User: What chemical problem does a nanobody face at this site on the CMP/dCMP-type deaminase domain-containing protein from Campylobacterota?

Expert: It has to fit a surface of strands and loops where exposed backbone, hydrophobic side chains and charges lie close together. Polar groups that lose their water need new partners, and nonpolar groups need a matching shape. All the structures here, and all verdicts on whether binding rises, falls or holds, are computed rather than measured.

User: Here are the sequences, numbered sequentially rather than by an antibody scheme.

Target: MSDDDRAMMILEKAVFRAKKELEVNQNFRPFAMILHDDGKIKSIENRVEDIEESYELLRNSMEIRAREDSVDVIALVIDTLIPERFAKDVPTGIRLHLEEKSQENKQVSARYIYVPYELCKTTTSSDIFAKLYPPVPVGFPAEFIKKPKV

Starting nanobody: EVQLVESGGGLVQPGGSLRLSCAASGRTSSLDAMAWFRQAPGQEREFVAGIALRLGKRLYADSVRGRFTNSRDNSKNTLYLQMNSLRAEDTAVYYCAAQGKSSFRNLFDRNEYDYWGQGTLVTVSS

This is the structural model for those sequences.
């Protein structure tokens, strides 16, 4: 499995989970996914009711877990407003914070991927769906998977 | 509790525009969502557009997407519905509704809304 295939797999799984929760609850809570070098994906979440506190605790957990040698990719996933400079017509999105071990030697080795979405109800049925729009990537230096400084 | 008062209804020609307002008062800090529903004669009350208040997330019925826009003014606790390109089938009584704070609830389901306004009539006719 190529490095691109590994990153795509975790992205697709995270987006699918977020999409399903949006269609059922019109919301989703912060969660993380870790792809290990054995190809297994582990989901991480907490029961903290305050959304901002839940996210911060999740971030803190990722700082510790991302140091493990067996971690190939992390994804930290939130429901958010897209910054205006990246938003066109659709202001809300699924944001994935992706970091990949395969990219650790690069200056820009992390990215946000914003997947804009709208929630709609069809007029002919009770179906609720999340219409997803093309992803908007934004690169930045890694925060979790990075080389030791010493 | 929460009180909702709609205004802005009236008579308009096809292709015209109207802006509805819903003023909320009372314990508005405890609301999770606000929405517009409408009811034409002989029909059930149907979802038109809504806002989940935490992110300002907007939701639309497919039949109005692109023509109607939700917005809110937090300083006045007011929900607006900008209705453009109006058609005869948009003729209805429009109701503002709100959900109190609770476990995640279906934002499209009229039965999950706790507070309702009196309605404002919109007539689209030549």
């Amino acid at each position: 499995m190529s490095d691109d295939d590994r990153a795509m797999m975790i992205l697709e799984k995270a987006v699918f989970r977020a999409k399903k929760e949006l269609e059922v609850n019109q919301n989703f809570r912060p969660f993380a996914m870790i792809l290990h070098d054995d190809g297994k994906i582990k989901s991480i979440e907490n029961r903290v009711e305050d959304i901002e506190e839940s996210y911060e605790l999740l971030r803190n957990s990722m700082e510790i877990r991302a140091r493990e040698d067996s971690v190939d990719v992390i994804a930290l996933v939130i429901d958010t407003l897209i910054p205006e400079r990246f938003a066109k017509d659709v202001p809300t999105g699924i944001r994935l914070h992706l970091e990949e071990k395969s990219q650790e030697n690069k200056q820009v080795s992390a990215r946000y991927i914003y997947v804009p979405y709208e929630l709609c109800k069809t007029t002919t049925s009770s179906d609720i769906f999340a219409k997803l729009y093309p992803p908007v990537p934004v690169g930045f230096p890694a925060e979790f998977i990075k080389k030791p400084k010493v | 509790e929460v009180q909702l008062v709609e205004s802005g209804g009236g008579l308009v020609q096809p292709g015209g525009s109207l802006r509805l307002s819903c003023a909320a008062s009372g314990r508005t800090s405890s609301l999770d969502a606000m929405a517009w529903f409408r009811q034409a004669p002989g029909q059930e009350r149907e979802f038109v557009a809504g806002i989940a208040l935490r992110l300002g997330k907007r939701l639309y019925a497919d039949s109005v997407r692109g023509r109607f826009t939700n917005s809110r003014d937090n300083s006045k606790n007011t929900l607006y519905l900008q209705m453009n390109s109006l058609r005869a089938e948009d003729t209805a009584v429009y109701y503002c509704a709100a959900q109190g704070k609770s476990s995640f609830r279906n934002l499209f389901d009229r039965n999950e809304y706790d507070y309702w306004g009196q309605g404002t009539l919109v007539t689209v006719s030549s």

The first trial changes the binder's leucine 55 to phenylalanine, in CDR2. What happens?

Expert: It is expected to hurt badly. Leu55 rests against the target's Asp79 and Thr80, whereas the variant has no reliable binding pose. A rigid ring may be too bulky here.

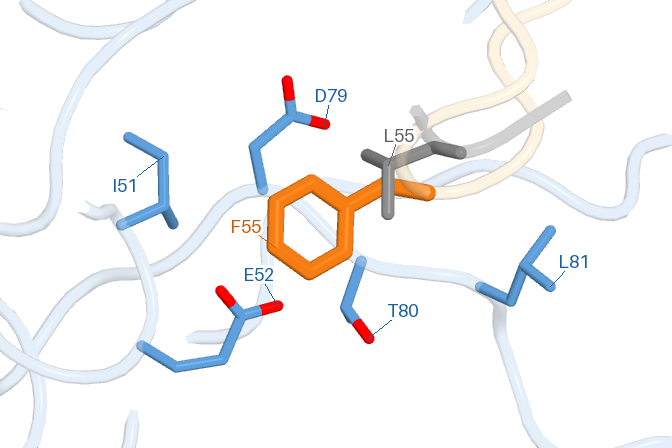
Leucine 55 to phenylalanine near the target's Asp79 and Thr80, with the old side chain gray, the new one orange and target residues blue. Only one of the repeated predictions is pictured each time, with dashes for its possible hydrogen bonds; the text counts only contacts that most of the models share.

User: What about the binder's arginine 54 to leucine?

Expert: A large loss is predicted. Arg54 lies against the target's Ile51, and with leucine the complex cannot be placed with confidence. Hydrophobicity alone apparently cannot substitute for arginine's reach or polar tip.

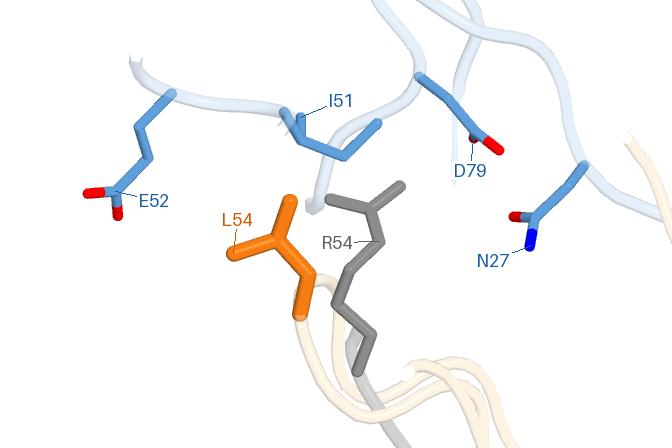
Arginine 54 to leucine near the target's Ile51.

User: And arginine 105 to leucine, in the binder's CDR3?

Expert: This is also expected to hurt greatly. Arg105 only grazes the target's Asn25 and Gln26, yet the variant's pose is uncertain. Such faint contacts do not explain the loss.

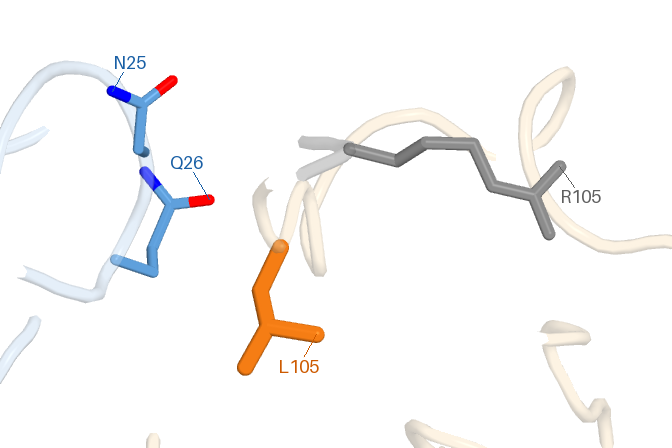
Arginine 105 to leucine, overlaid on the earlier pose, near the target's Asn25 and Gln26.

User: How does the binder's lysine 57 to isoleucine fare?

Expert: Far worse, by prediction. Lys57 forms a salt bridge with the target's Asp79, hydrogen-bonds to Tyr117 and the Gln26 backbone, and leans on Thr92 and Tyr117. Isoleucine yields no dependable pose, perhaps because it brings branched bulk with no polar group.

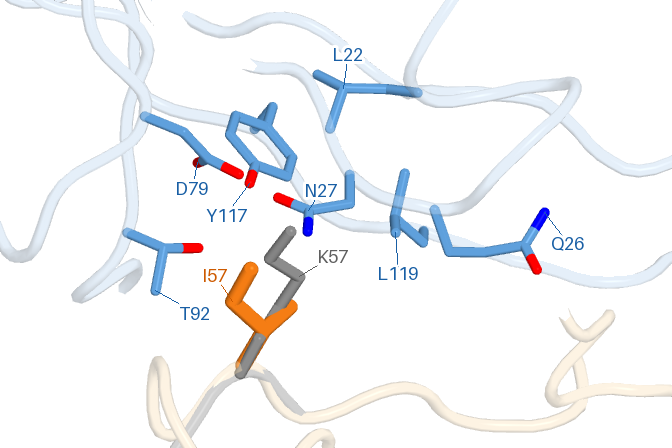
Lysine 57 to isoleucine, overlaid on the earlier pose, near the target's Gln26, Asp79, Thr92 and Tyr117.

User: And lysine 57 to arginine?

Expert: That replacement is expected to hurt severely too, leaving the pose unresolved. The charge survives, but the broader guanidinium group may not fit among lysine's partners.

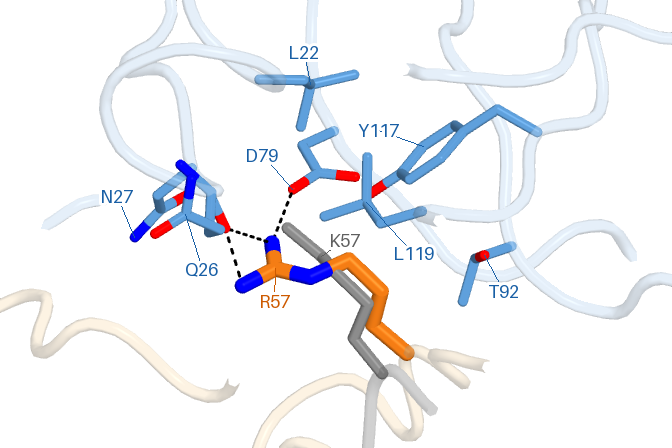
Lysine 57 to arginine near the target's Gln26, Asp79 and Tyr117.

User: What does the binder's arginine 54 to isoleucine do?

Expert: Predicted binding falls sharply. No trustworthy pose replaces the one with Arg54 against the target's Ile51. As with leucine, a shorter, nonpolar side chain seems a poor substitute.

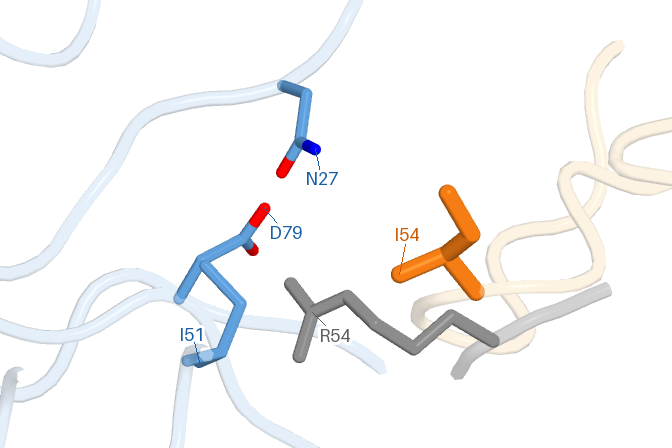
Arginine 54 to isoleucine, overlaid on the earlier pose, near the target's Ile51.

User: Next is glutamate 112 to aspartate, in the binder's CDR3.

Expert: It is expected to help, and is carried forward as the best design so far. Neither residue touches the target steadily. Elsewhere, the binder's Leu59 loses contact with the target's Gln26, and the binder's Phe104 with Asn27 and Arg29. The contacts do not explain the gain, though a shorter side chain might alter how the loop sits.

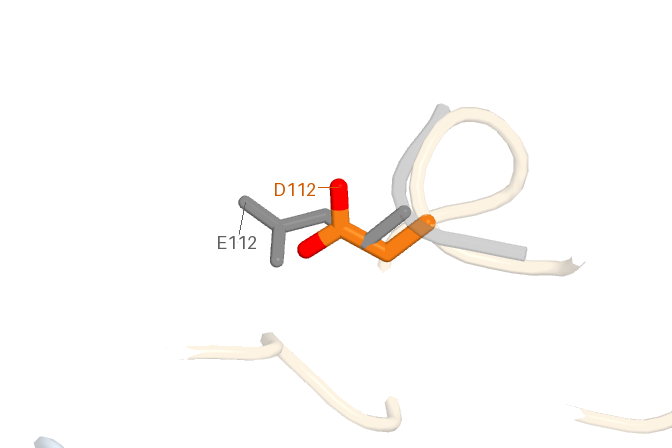
Glutamate 112 to aspartate, with no target residue close enough to draw.

User: On that design, what about leucine 107 to threonine?

Expert: This is expected to hurt, so leucine stays. The binder's Leu107 nestles against the target's Gln26 and hydrogen-bonds to it through the backbone. Threonine keeps that bond and adds another, and the binder's Asn106 also bonds to Gln26, but the packing disappears. The new bonds apparently do not repay that loss.

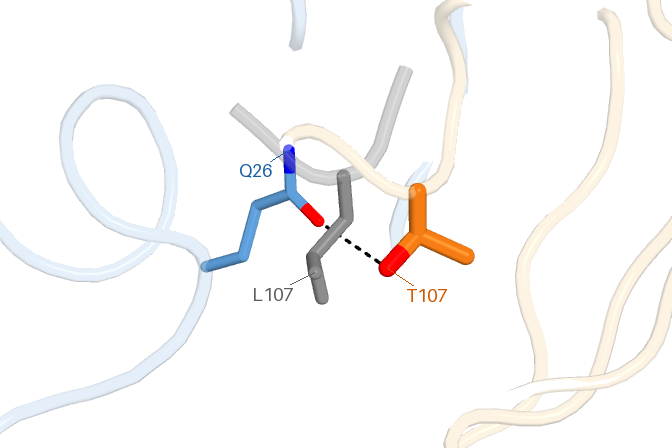
Leucine 107 to threonine beside the target's Gln26.

User: And the binder's arginine 58 to lysine?

Expert: The prediction is weaker binding. Arg58 brushes the target's Asp89, Pro91, Glu118 and Leu119, while lysine brushes only Leu119. Arginine's length and broad tip may matter beyond its charge.

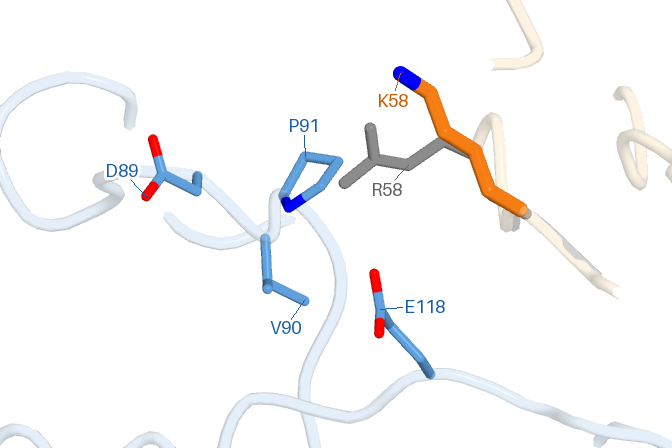
Arginine 58 to lysine near the target's Asp89, Pro91 and Glu118.

User: What about arginine 58 to threonine?

Expert: It is expected to hurt heavily, and no convincing pose emerges. Threonine gives up both reach and charge, which could be why it fares worse than lysine.

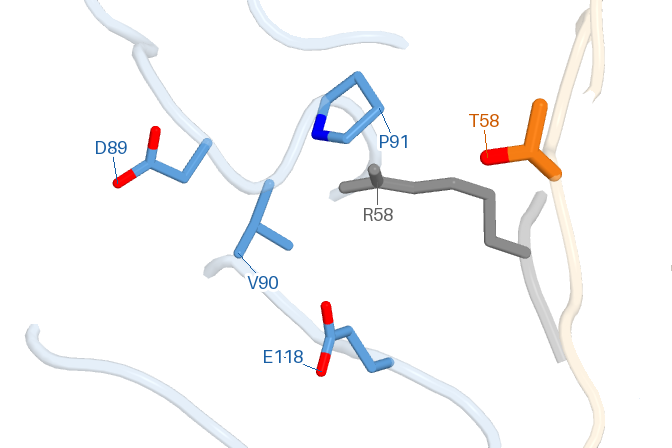
Arginine 58 to threonine near the target's Asp89, Pro91 and Glu118.

User: How does the binder's phenylalanine 108 to tyrosine turn out?

Expert: A steep drop in binding is predicted. Phe108 sits against the target's Gln26, Leu119, Cys120, Lys121 and Ile128, but tyrosine leaves the pose in doubt. Its hydroxyl may crowd this pocket or lack a partner there.

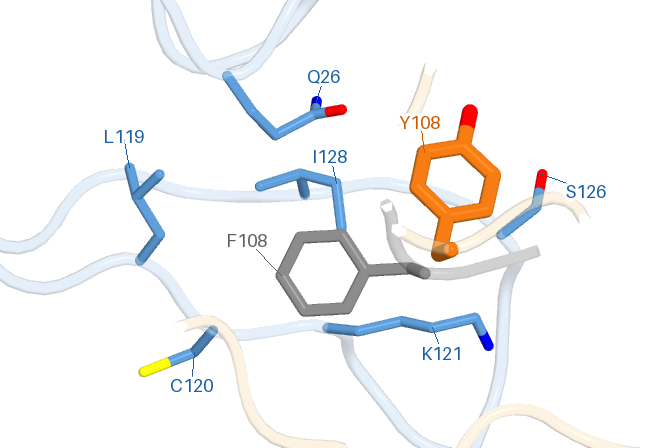
Phenylalanine 108 to tyrosine among the target's Gln26, Leu119, Cys120, Lys121 and Ile128.

User: And the binder's leucine 59 to valine?

Expert: Expect it to hurt considerably. Leu59 presses against the target's Leu119, and valine gives no reliable pose. It may be too short to maintain that hydrophobic contact.

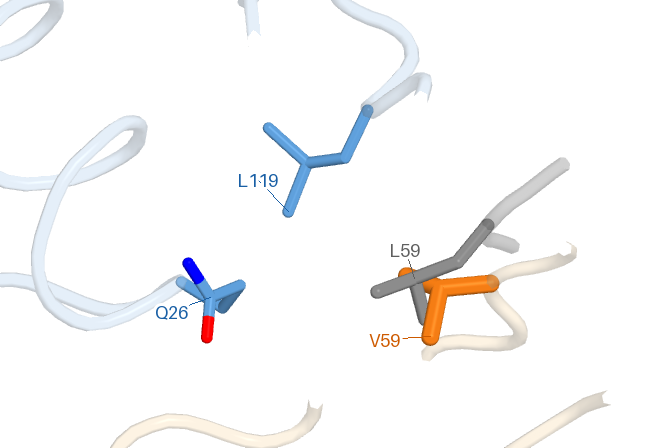
Leucine 59 to valine near the target's Leu119.

User: What happens with the binder's glycine 56 to asparagine?

Expert: This replacement is expected to help, and joins Asp112 in the best design so far. Gly56 hardly meets the target's Thr92, whereas Asn56 hydrogen-bonds to it through the backbone, as the binder's Leu55 now does too. Asparagine may favor a loop shape that presents those backbone groups.

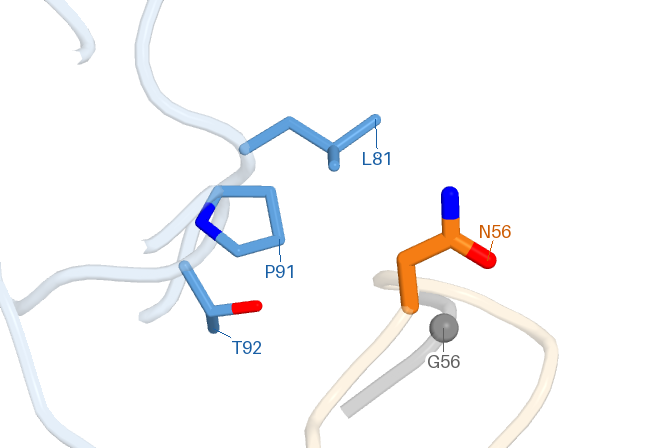
Glycine 56 to asparagine near the target's Pro91 and Thr92.

User: From there, what about the binder's lysine 57 to threonine?

Expert: Binding is predicted to improve, so Thr57 is kept. Lysine's salt bridge to the target's Asp79 and its hydrogen bonds to Gln26 and Tyr117 go. Threonine retains the packing against Thr92, Tyr117 and Leu119 and adds a backbone hydrogen bond to Thr92. The binder's Leu55 also settles against Thr92, and its Asn106 bonds to Gln26.

A small polar residue may let the loop sit more snugly. Isoleucine and arginine were tried before Asn56 and Asp112 were present, so the comparison with them is imperfect.

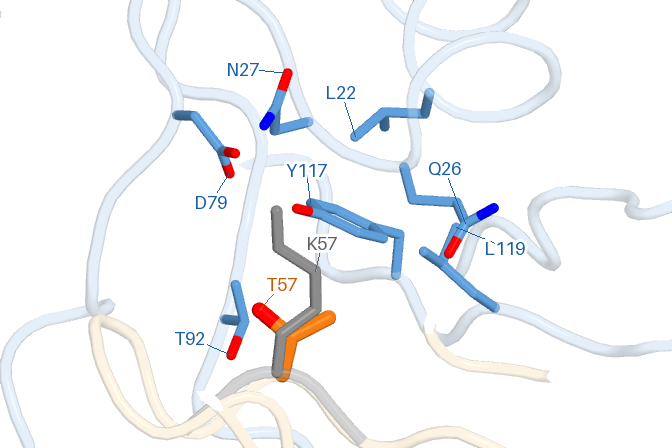
Lysine 57 to threonine near the target's Asp79, Thr92, Tyr117 and Leu119.

User: What does phenylalanine 108 to tyrosine do in this design?

Expert: Again it is expected to hurt badly. The binder's Phe108 has the same target neighbors as before, and tyrosine again gives no credible pose, suggesting that the pocket itself disfavors the hydroxyl.

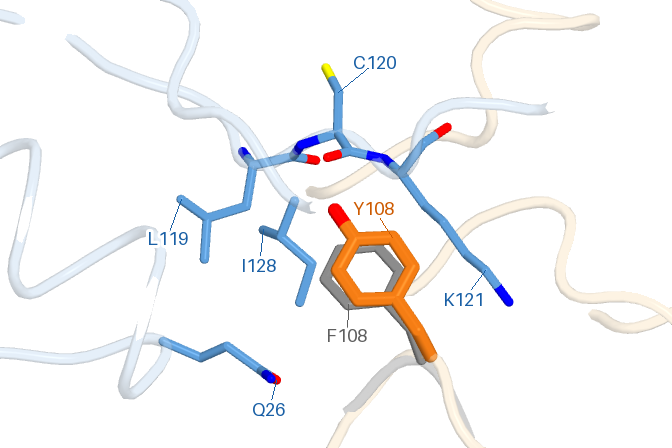
Phenylalanine 108 to tyrosine, overlaid on the earlier pose, near the target's Leu119, Cys120 and Ile128.

User: And the binder's threonine 57 to leucine?

Expert: The predicted loss is large, and threonine stays. Leucine still contacts the target's Thr92, Tyr117 and Leu119, but the backbone bond to Thr92 is lost and the binder shifts. As with isoleucine, nonpolar bulk seems unsuited here.

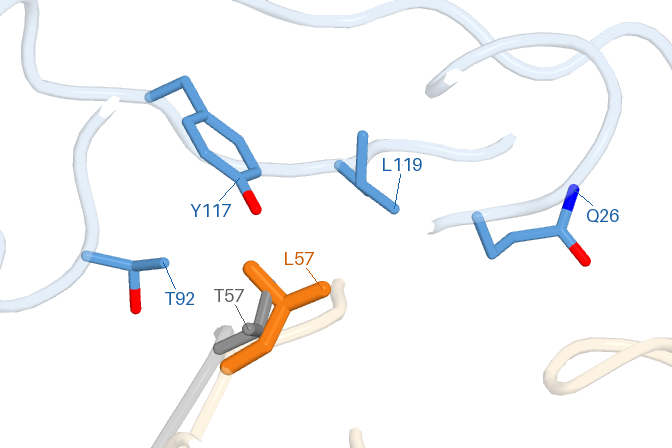
Threonine 57 to leucine near the target's Thr92, Tyr117 and Leu119.

User: Which design is best overall?

Expert: The one combining glutamate 112 to aspartate, glycine 56 to asparagine and lysine 57 to threonine. It is predicted to bind far better than the start, with a confidently modelled interface.

Final nanobody: EVQLVESGGGLVQPGGSLRLSCAASGRTSSLDAMAWFRQAPGQEREFVAGIALRLNTRLYADSVRGRFTNSRDNSKNTLYLQMNSLRAEDTAVYYCAAQGKSSFRNLFDRNDYDYWGQGTLVTVSS

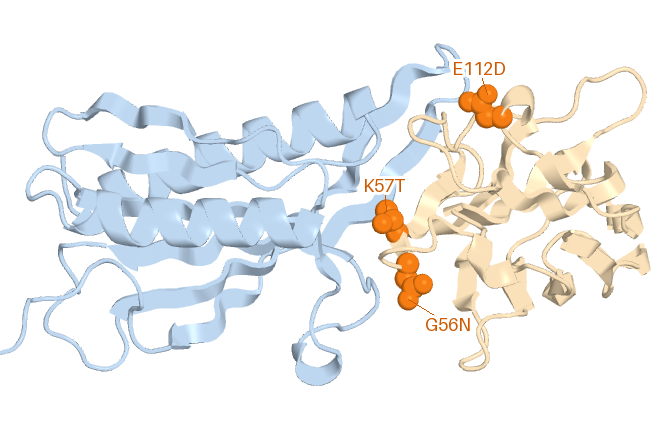
The final complex, with the target pale blue, the binder pale orange and the changed side chains as orange spheres.

User: So what does this target want from a binder?

Expert: The predictions favor backbone hydrogen bonding supported by closely fitted side chains. Binder residues 55 to 57 bond through their backbones to the target's Thr92, while the binder's Arg58, Tyr60 and Asp62 pair with the target backbone at Leu119 and Lys121. Arg58 also reaches the target's Asp89 backbone, Pro91 and Glu118.

On the binder, they favor leucine at 55, 59 and 107, phenylalanine in the pocket at 108, asparagine at 56 and small, polar threonine at 57. Arginine is preferred at 54 and 58, and arginine at 105 and aspartate at 112 are favored for reasons the contacts leave open.

They disfavor a ring at 55, arginine or nonpolar bulk at 57, a hydroxyl at 108, and shorter side chains at 54, 58, 59, 105 and 107. Even a replacement that keeps a charge or adds a hydrogen bond can lower predicted binding when the shape fits less well.